# Designing a minibinder against HybG

A methionine sits at the very tip of the target's chain, on a loop beside a short stretch of strand and a helix rich in leucine and glutamate. The target is the bacterial hydrogenase maturation factor HybG, and the binder is a helical protein of 67 residues. Every structure and effect on binding described here is computed, and none is measured.

Target sequence: MCLGIPGQILEIKDVDNLLAVVSVAGVKREVNIACLVGPQQTPEDCVGFWVLVHVGFAMARIDEQEAAEMLIALSELDELE

Starting binder: SQVKEFIRKYSEYYDYVIEKLKNNPGEDPEEVVEKAIEEIAAMHPGISKAALSNLYLIIIKLLKKNQ

Folding the sequences together gives this model.
Amino acid sequence: MCLGIPGQILEIKDVDNLLAVVSVAGVKREVNIACLVGPQQTPEDCVGFWVLVHVGFAMARIDEQEAAEMLIALSELDELE
Amino acid sequence: SQVKEFIRKYSEYYDYVIEKLKNNPGEDPEEVVEKAIEEIAAMHPGISKAALSNLYLIIIKLLKKNQ
């Protein structure tokens, strides 16, 4: 099972190495998107996707509403401290 | 709150994970939670990856809060 935190792909940094810049809770990170790319989905097609990010990889595309709900929940948990 | 709403909506799965933690107190809690969520995914293939990830993150954060 792929677990991760939500982020949004902002741009492709390196097409040959399949690296994208992903915004994770407002912080830009370089993330490998190889799991999203295939014969019918180019790296450029992935710009704008909401994704689960785990250990430097975009593991799966998720719904924008789901991502928003996750981010609110995570923010609430941080406030419990 | 969004956390309380999520737990209420997914209460069966939340309770399953909590029971696994209670029944396996000597094991690494993160490993127990991860395995329990894998079991849920196998039993309920319709649950979204986002919901499963959210369940994991909520429980792990709550566990660390209580330490």

Each design changes the template, meaning the best binder so far, and is compared with it.

## The binder's three helices and the loop before helix 3

Q: What comes of changing valine 3 to leucine, serine 48 to tyrosine and tyrosine 56 to arginine?

A: Predicted affinity falls sharply. In the template, Val3 in helix 1 rests against the target's Ala73, Glu76 and Leu77. The loop residue Ser48 hydrogen-bonds to the target's Glu66, and Tyr56 in helix 3 lies against its Leu3. The variant has no reliable placement, so the loss cannot be traced to one change.

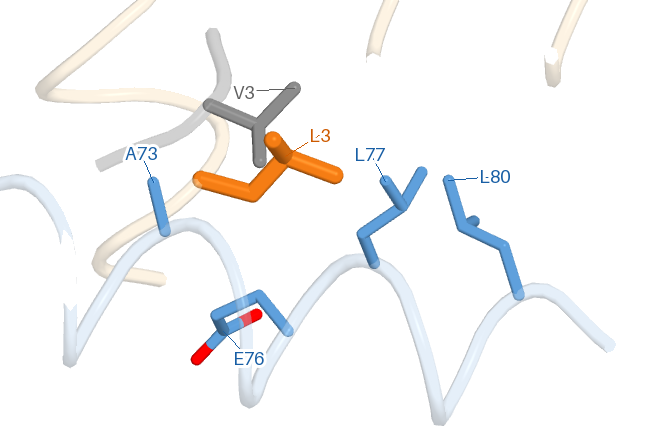
Valine 3 to leucine near the target's Ala73, Glu76, Leu77 and Leu80, with the old side chain gray, the new one orange and target residues blue. Throughout, dashed lines are the polar contacts of just the one model drawn; the text counts only contacts that most of the models share.

Q: How do serine 53 to valine and lysine 65 to valine fare?

A: The modelled interface deteriorates badly. Both sit in helix 3. Ser53 touches the target's Leu3 and Leu52 and hydrogen-bonds to its Gly4 backbone, while Lys65 contacts and hydrogen-bonds to its Leu80. Valine's side chain can make neither bond, a plausible cost, though the new arrangement is uncertain.

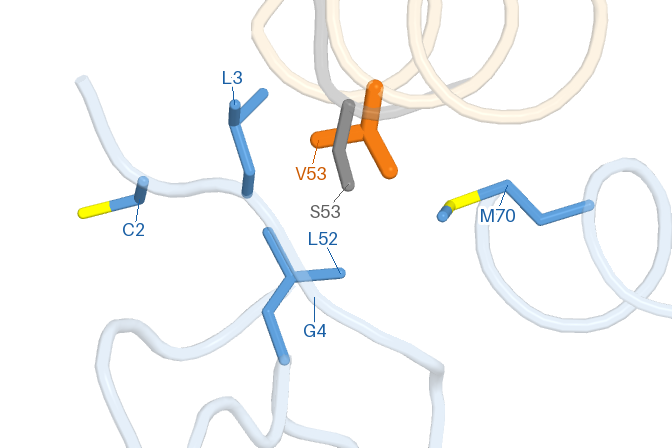
Serine 53 to valine near the target's Cys2, Leu3, Gly4, Leu52 and Met70.

Q: What about glutamate 38 to isoleucine with leucine 62 to alanine?

A: The pair is expected to hurt. The binder's Glu38, in helix 2, leans on the target's Met1, and its Leu62, in helix 3, meets the target's Leu77. Alanine removes nonpolar bulk, but with no dependable model of this complex the cause stays open.

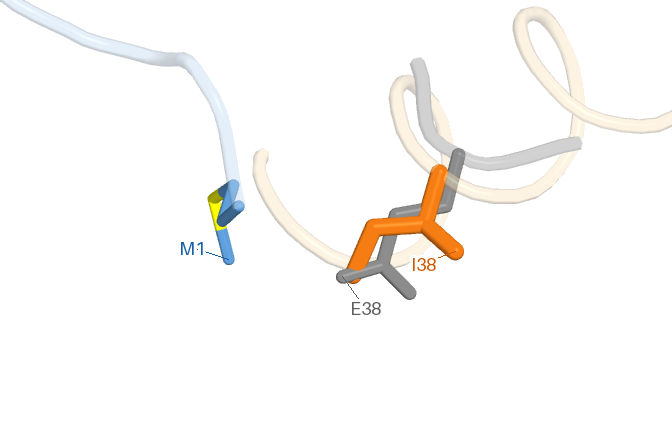
Glutamate 38 to isoleucine beside the target's Met1.

Q: What happens with valine 3 to asparagine and serine 48 to asparagine?

A: The predicted effect is strongly negative, and the binder's position becomes uncertain. A polar amide may suit the target's Ala73 and Leu77 less than valine does, and asparagine may not reproduce serine's bond to the target's Glu66.

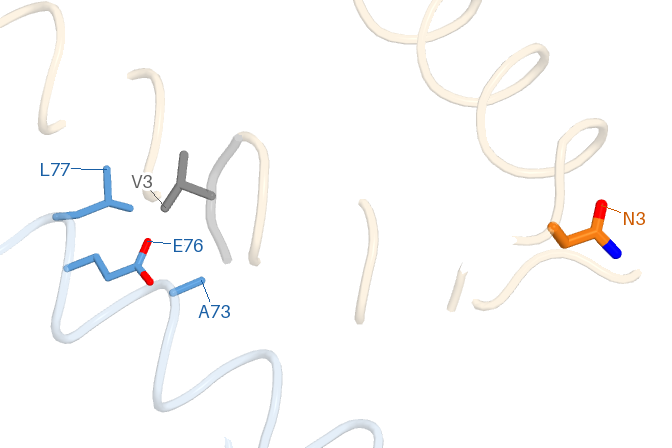
Valine 3 to asparagine, laid onto the earlier design's pose, near the target's Ala73, Glu76 and Leu77.

## Around the target's Met1

Q: What does glutamate 34 to aspartate do?

A: Predicted affinity holds steady. In helix 2, Glu34 only grazes the target's Leu3, and the shorter aspartate grazes its Met1 and Leu3. The charge is the same, and little contact is at stake.

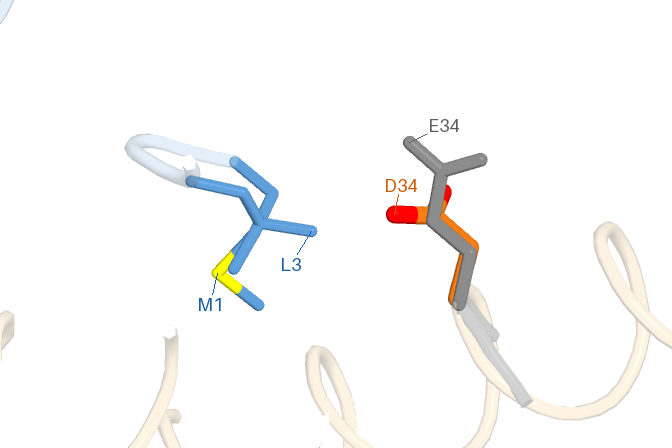
Glutamate 34 to aspartate near the target's Met1 and Leu3.

Q: And the binder's leucine 52 to asparagine?

A: The modelled interface is about as good as before. This helix 3 position goes from resting on the target's Met1 to merely brushing it. The binder's Glu34 now settles against that methionine, which may compensate.

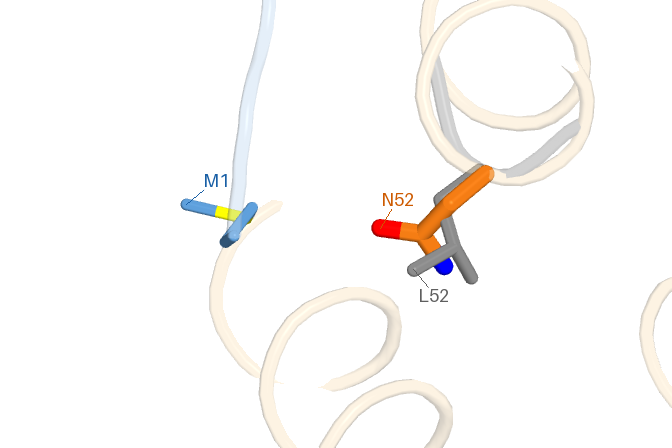
Leucine 52 to asparagine beside the target's Met1.

Q: What follows from serine 53 to threonine, tyrosine 56 to phenylalanine and leucine 62 to isoleucine?

A: Together they are predicted to weaken binding greatly. In the template these residues meet the target's Leu3, Gly4, Leu52 and Leu77, but the variant cannot be placed with confidence. Threonine keeps a hydroxyl yet adds a branch, which might crowd the target's backbone. The other two changes could also be responsible.

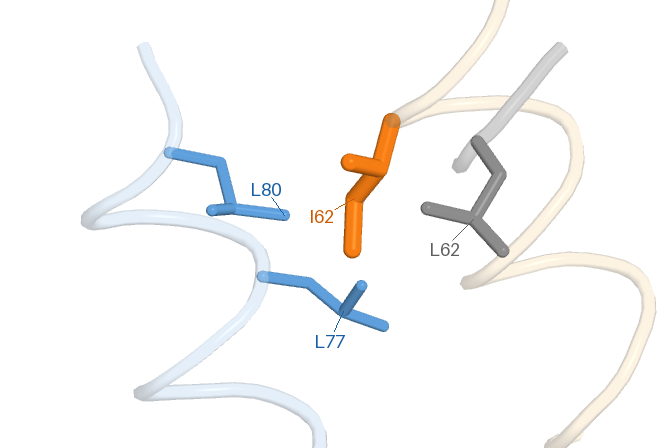
Leucine 62 to isoleucine, laid onto the earlier design's pose, near the target's Leu77 and Leu80.

Q: How does the binder respond to glutamate 38 to tyrosine and leucine 52 to isoleucine?

A: The predicted effect is neutral. Tyr38 keeps the contact with the target's Met1 and reaches its Leu3. The binder's Ile52 stays on Met1, and its Ala41 joins in. Extra contact around this chain end apparently adds little.

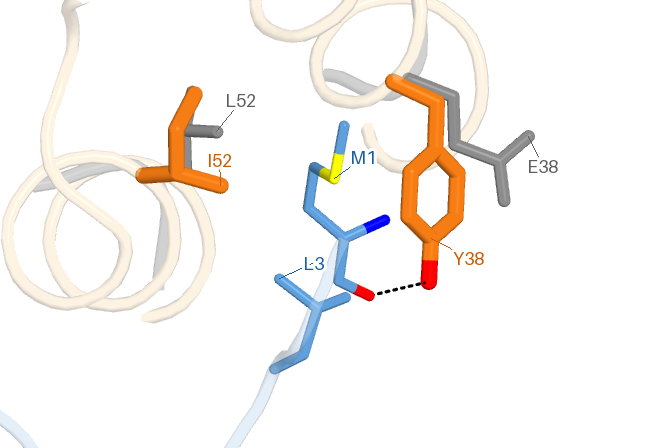
Glutamate 38 to tyrosine and leucine 52 to isoleucine near the target's Met1 and Leu3.

## Facing the target's Glu66 and Met70

Q: What is the effect of serine 48 to alanine alone?

A: Predicted affinity falls. Alanine lacks the hydroxyl that bonds to the target's Glu66, and the binder no longer finds a convincing position. That bond probably helps locate the loop, which fits the losses in the designs with tyrosine or asparagine here.

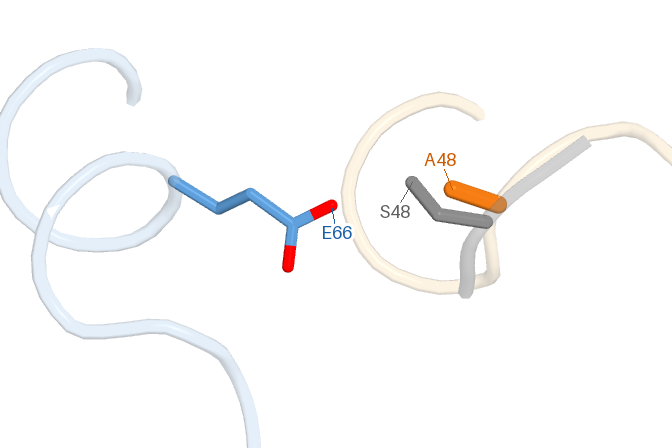
Serine 48 to alanine beside the target's Glu66.

Q: What does asparagine 54 to leucine bring?

A: The modelled interface improves greatly. In helix 3, Asn54 touches only the target's Met70, whereas leucine contacts Met70, Ala73 and Leu74. These form a nonpolar patch, which likely favors a hydrocarbon side chain over an amide that needs hydrogen-bond partners. The gain comes even though the binder's Leu62 loses touch with the target's Leu77. This design becomes the template.

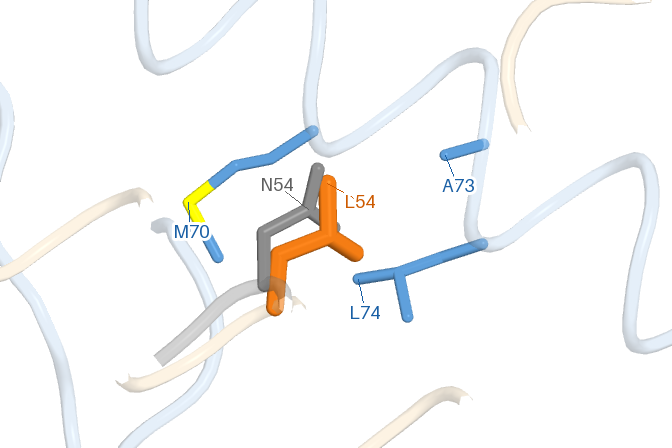
Asparagine 54 to leucine near the target's Met70, Ala73 and Leu74.

## Helices 1 and 2 and the start of helix 3

Q: What comes of arginine 8 to lysine with glutamate 38 to serine?

A: Predicted binding is essentially unchanged. Position 8, in helix 1, has no lasting target contact with either side chain. Ser38 only skims the target's Met1, so the fuller contact made by glutamate seems dispensable. The template stays as it is.

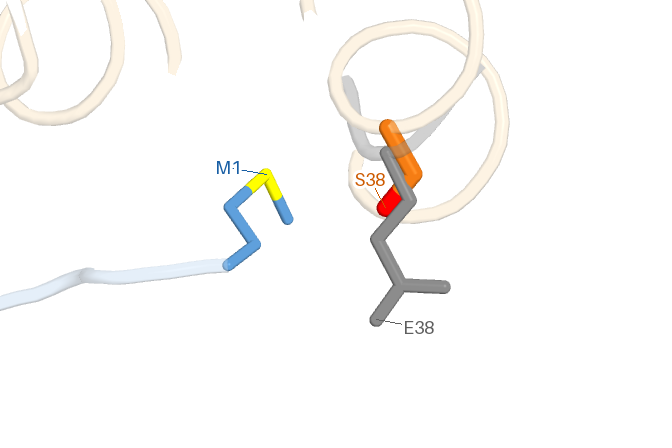
Glutamate 38 to serine beside the target's Met1.

Q: How do glutamate 34 to lysine, lysine 49 to valine and leucine 52 to arginine fare?

A: The trio is predicted to strengthen binding. Lys34 rests on the target's Met1, which glutamate only brushes. Val49, in helix 3, keeps lysine's contact with the target's Cys2 and adds its Leu52, a suitable nonpolar partner. The binder's position 52 has no stable contact before or after, and its Tyr56 gains Met1. No single change can take the credit, and all three pass into the new template.

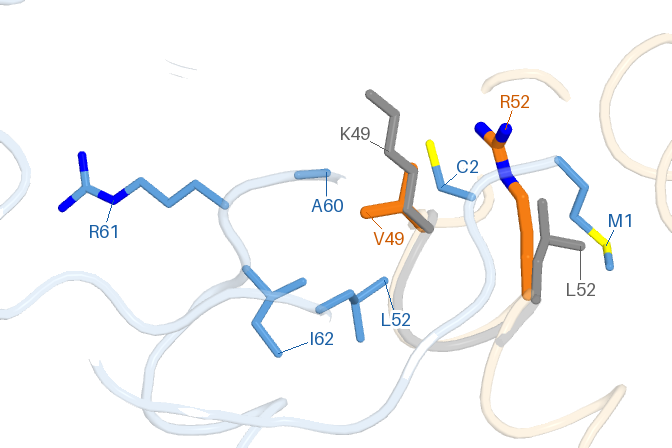
Lysine 49 to valine and leucine 52 to arginine near the target's Met1, Cys2, Leu52, Ala60, Arg61 and Ile62.

## Along helix 3 and its neighbors

Q: What happens with serine 48 to asparagine, alanine 50 to leucine and leucine 54 to arginine?

A: Predicted affinity falls steeply, and no trustworthy placement remains. The binder gives up the serine bonded to the target's Glu66 and enlarges Ala50, which sits against the target's Ile62 and Glu66. It also puts a charge where Leu54 meets the nonpolar patch. Any of these could contribute.

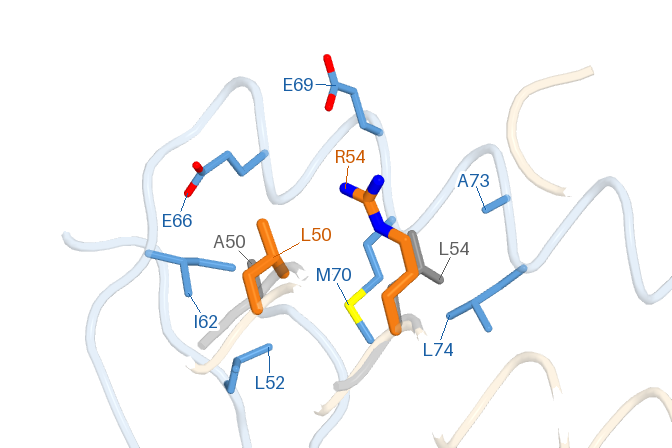
Alanine 50 to leucine and leucine 54 to arginine near the target's Leu52, Ile62, Glu66, Glu69, Met70, Ala73 and Leu74.

Q: What about leucine 57 to phenylalanine with lysine 65 to leucine?

A: The predicted effect is positive. Leu57 touches the target's Leu3 and Leu74, whereas the phenylalanine ring spans Gly4, Ile5, Met70 and Leu74, apparently filling more of the space between the target's first residues and its helix. Leu65 keeps the contact with the target's Leu80 and adds Glu81. The binder's Lys61 gains a hydrogen bond to the Leu80 backbone, while its Ser53 leaves the target's Leu52. Both changes enter the template, their separate shares unknown.

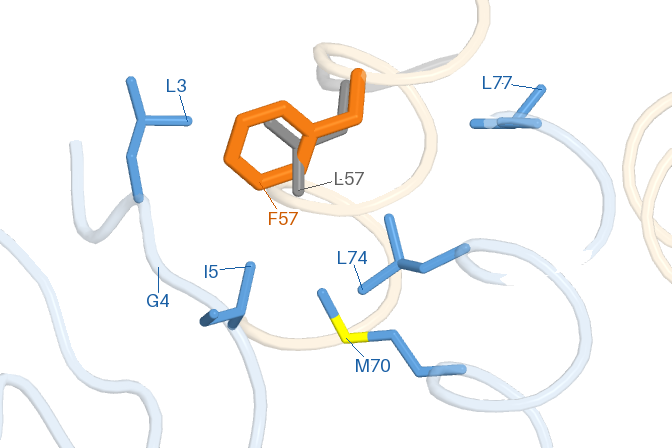
Leucine 57 to phenylalanine near the target's Leu3, Gly4, Ile5, Met70, Leu74 and Leu77.

Q: What follows from glutamine 2 to histidine, alanine 51 to glutamate and leucine 65 to isoleucine?

A: The modelled interface neither improves nor deteriorates appreciably. In helix 1, His2 loses glutamine's contact with the target's Glu69 but adds a hydrogen bond to its Glu76. Glu51 brings a like charge near the target's Glu66, which alanine only grazes. Ile65 keeps leucine's partners, and the binder's Lys34 reaches the target's Leu3. Gains and costs may cancel, and the changes are not kept.

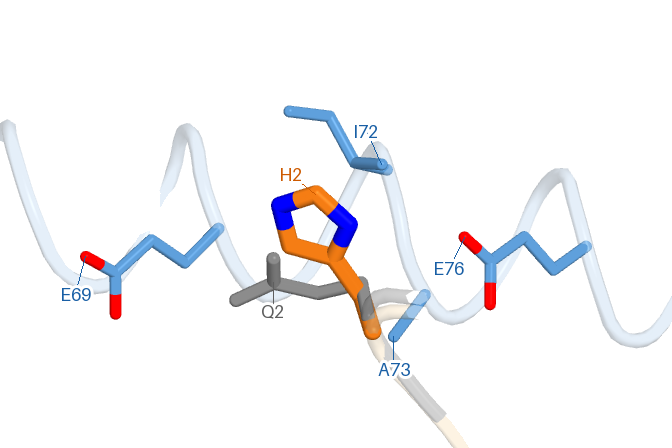
Glutamine 2 to histidine near the target's Glu69, Ile72, Ala73 and Glu76.

Q: How do lysine 61 to methionine and leucine 65 to serine turn out?

A: They are expected to hurt. Met61 still touches the target's Leu77 and reaches Glu81, but loses lysine's packing and hydrogen bond at Leu80. Ser65 makes no lasting contact where leucine meets the target's Leu80 and Glu81. The weaker hold on the target's tail probably explains the loss.

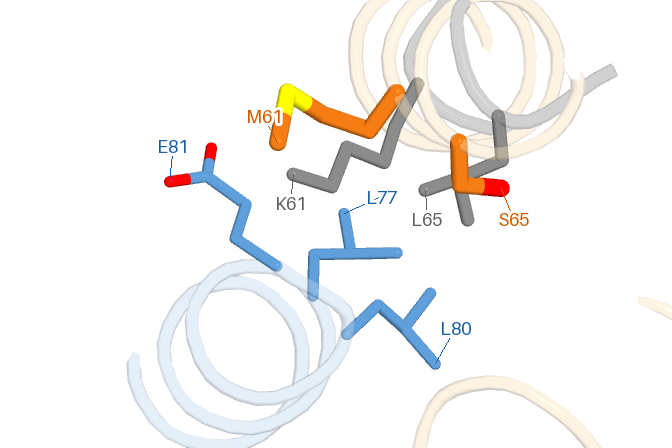
Lysine 61 to methionine and leucine 65 to serine near the target's Leu77, Leu80 and Glu81.

Q: What does serine 53 to glutamate do on its own?

A: Predicted affinity drops sharply. Glutamate touches the target's Leu3 and Leu52 but loses serine's bond to the Gly4 backbone. The binder's Phe57 trades Gly4 for Leu3, its Leu54 leaves the target's Leu74, and its Glu38 leaves Met1. The site seems to need a small hydroxyl-bearing side chain, which also fits the losses in the valine and threonine designs.

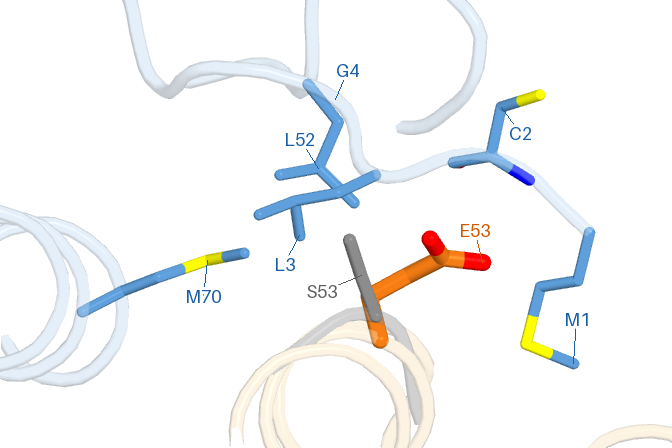
Serine 53 to glutamate near the target's Met1, Cys2, Leu3, Gly4, Leu52 and Met70.

## The whole interface

The best design carries Lys34, Val49, Arg52, Leu54, Phe57 and Leu65. Its modelled interface is confident and far better than the starting one.

Best binder: SQVKEFIRKYSEYYDYVIEKLKNNPGEDPEEVVKKAIEEIAAMHPGISVAARSLLYFIIIKLLKLNQ

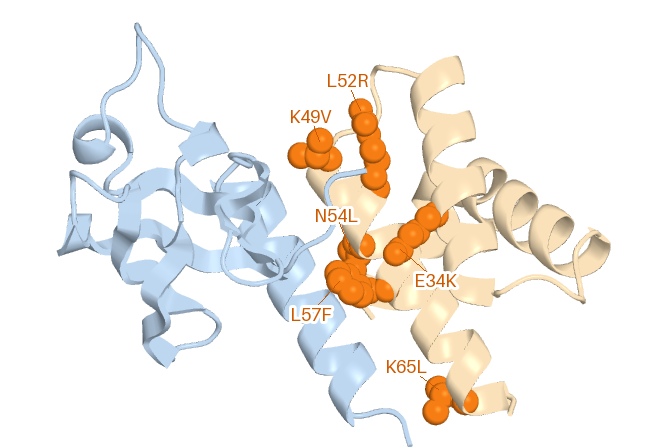
The final complex, with the target pale blue, the binder pale orange and side chains that differ from the start as orange spheres.

The predictions favor a nonpolar face on the binder's helix 3. Leucine at 54, against the target's Met70, Ala73 and Leu74, has the clearest support. Phenylalanine at 57 and valine at 49 extend that face, though each arrives alongside other changes. Toward the target's tail, the models favor Lys61 bonded to the Leu80 backbone, with leucine or isoleucine at 65. The binder's Gln2 and Val3 lie along the target's helix, with backbone hydrogen bonds to its Glu76.

The predictions also favor keeping the binder's two interface serines, Ser48 for the target's Glu66 and Ser53 for its Gly4 backbone. Every design that replaces either is predicted to bind worse. Binder positions 34, 38 and 52, around the target's Met1, tolerate varied side chains. The models argue against bulk or charge at 53 and, less directly, against a charge at 54 or changes that give up the contacts with the target's Leu80.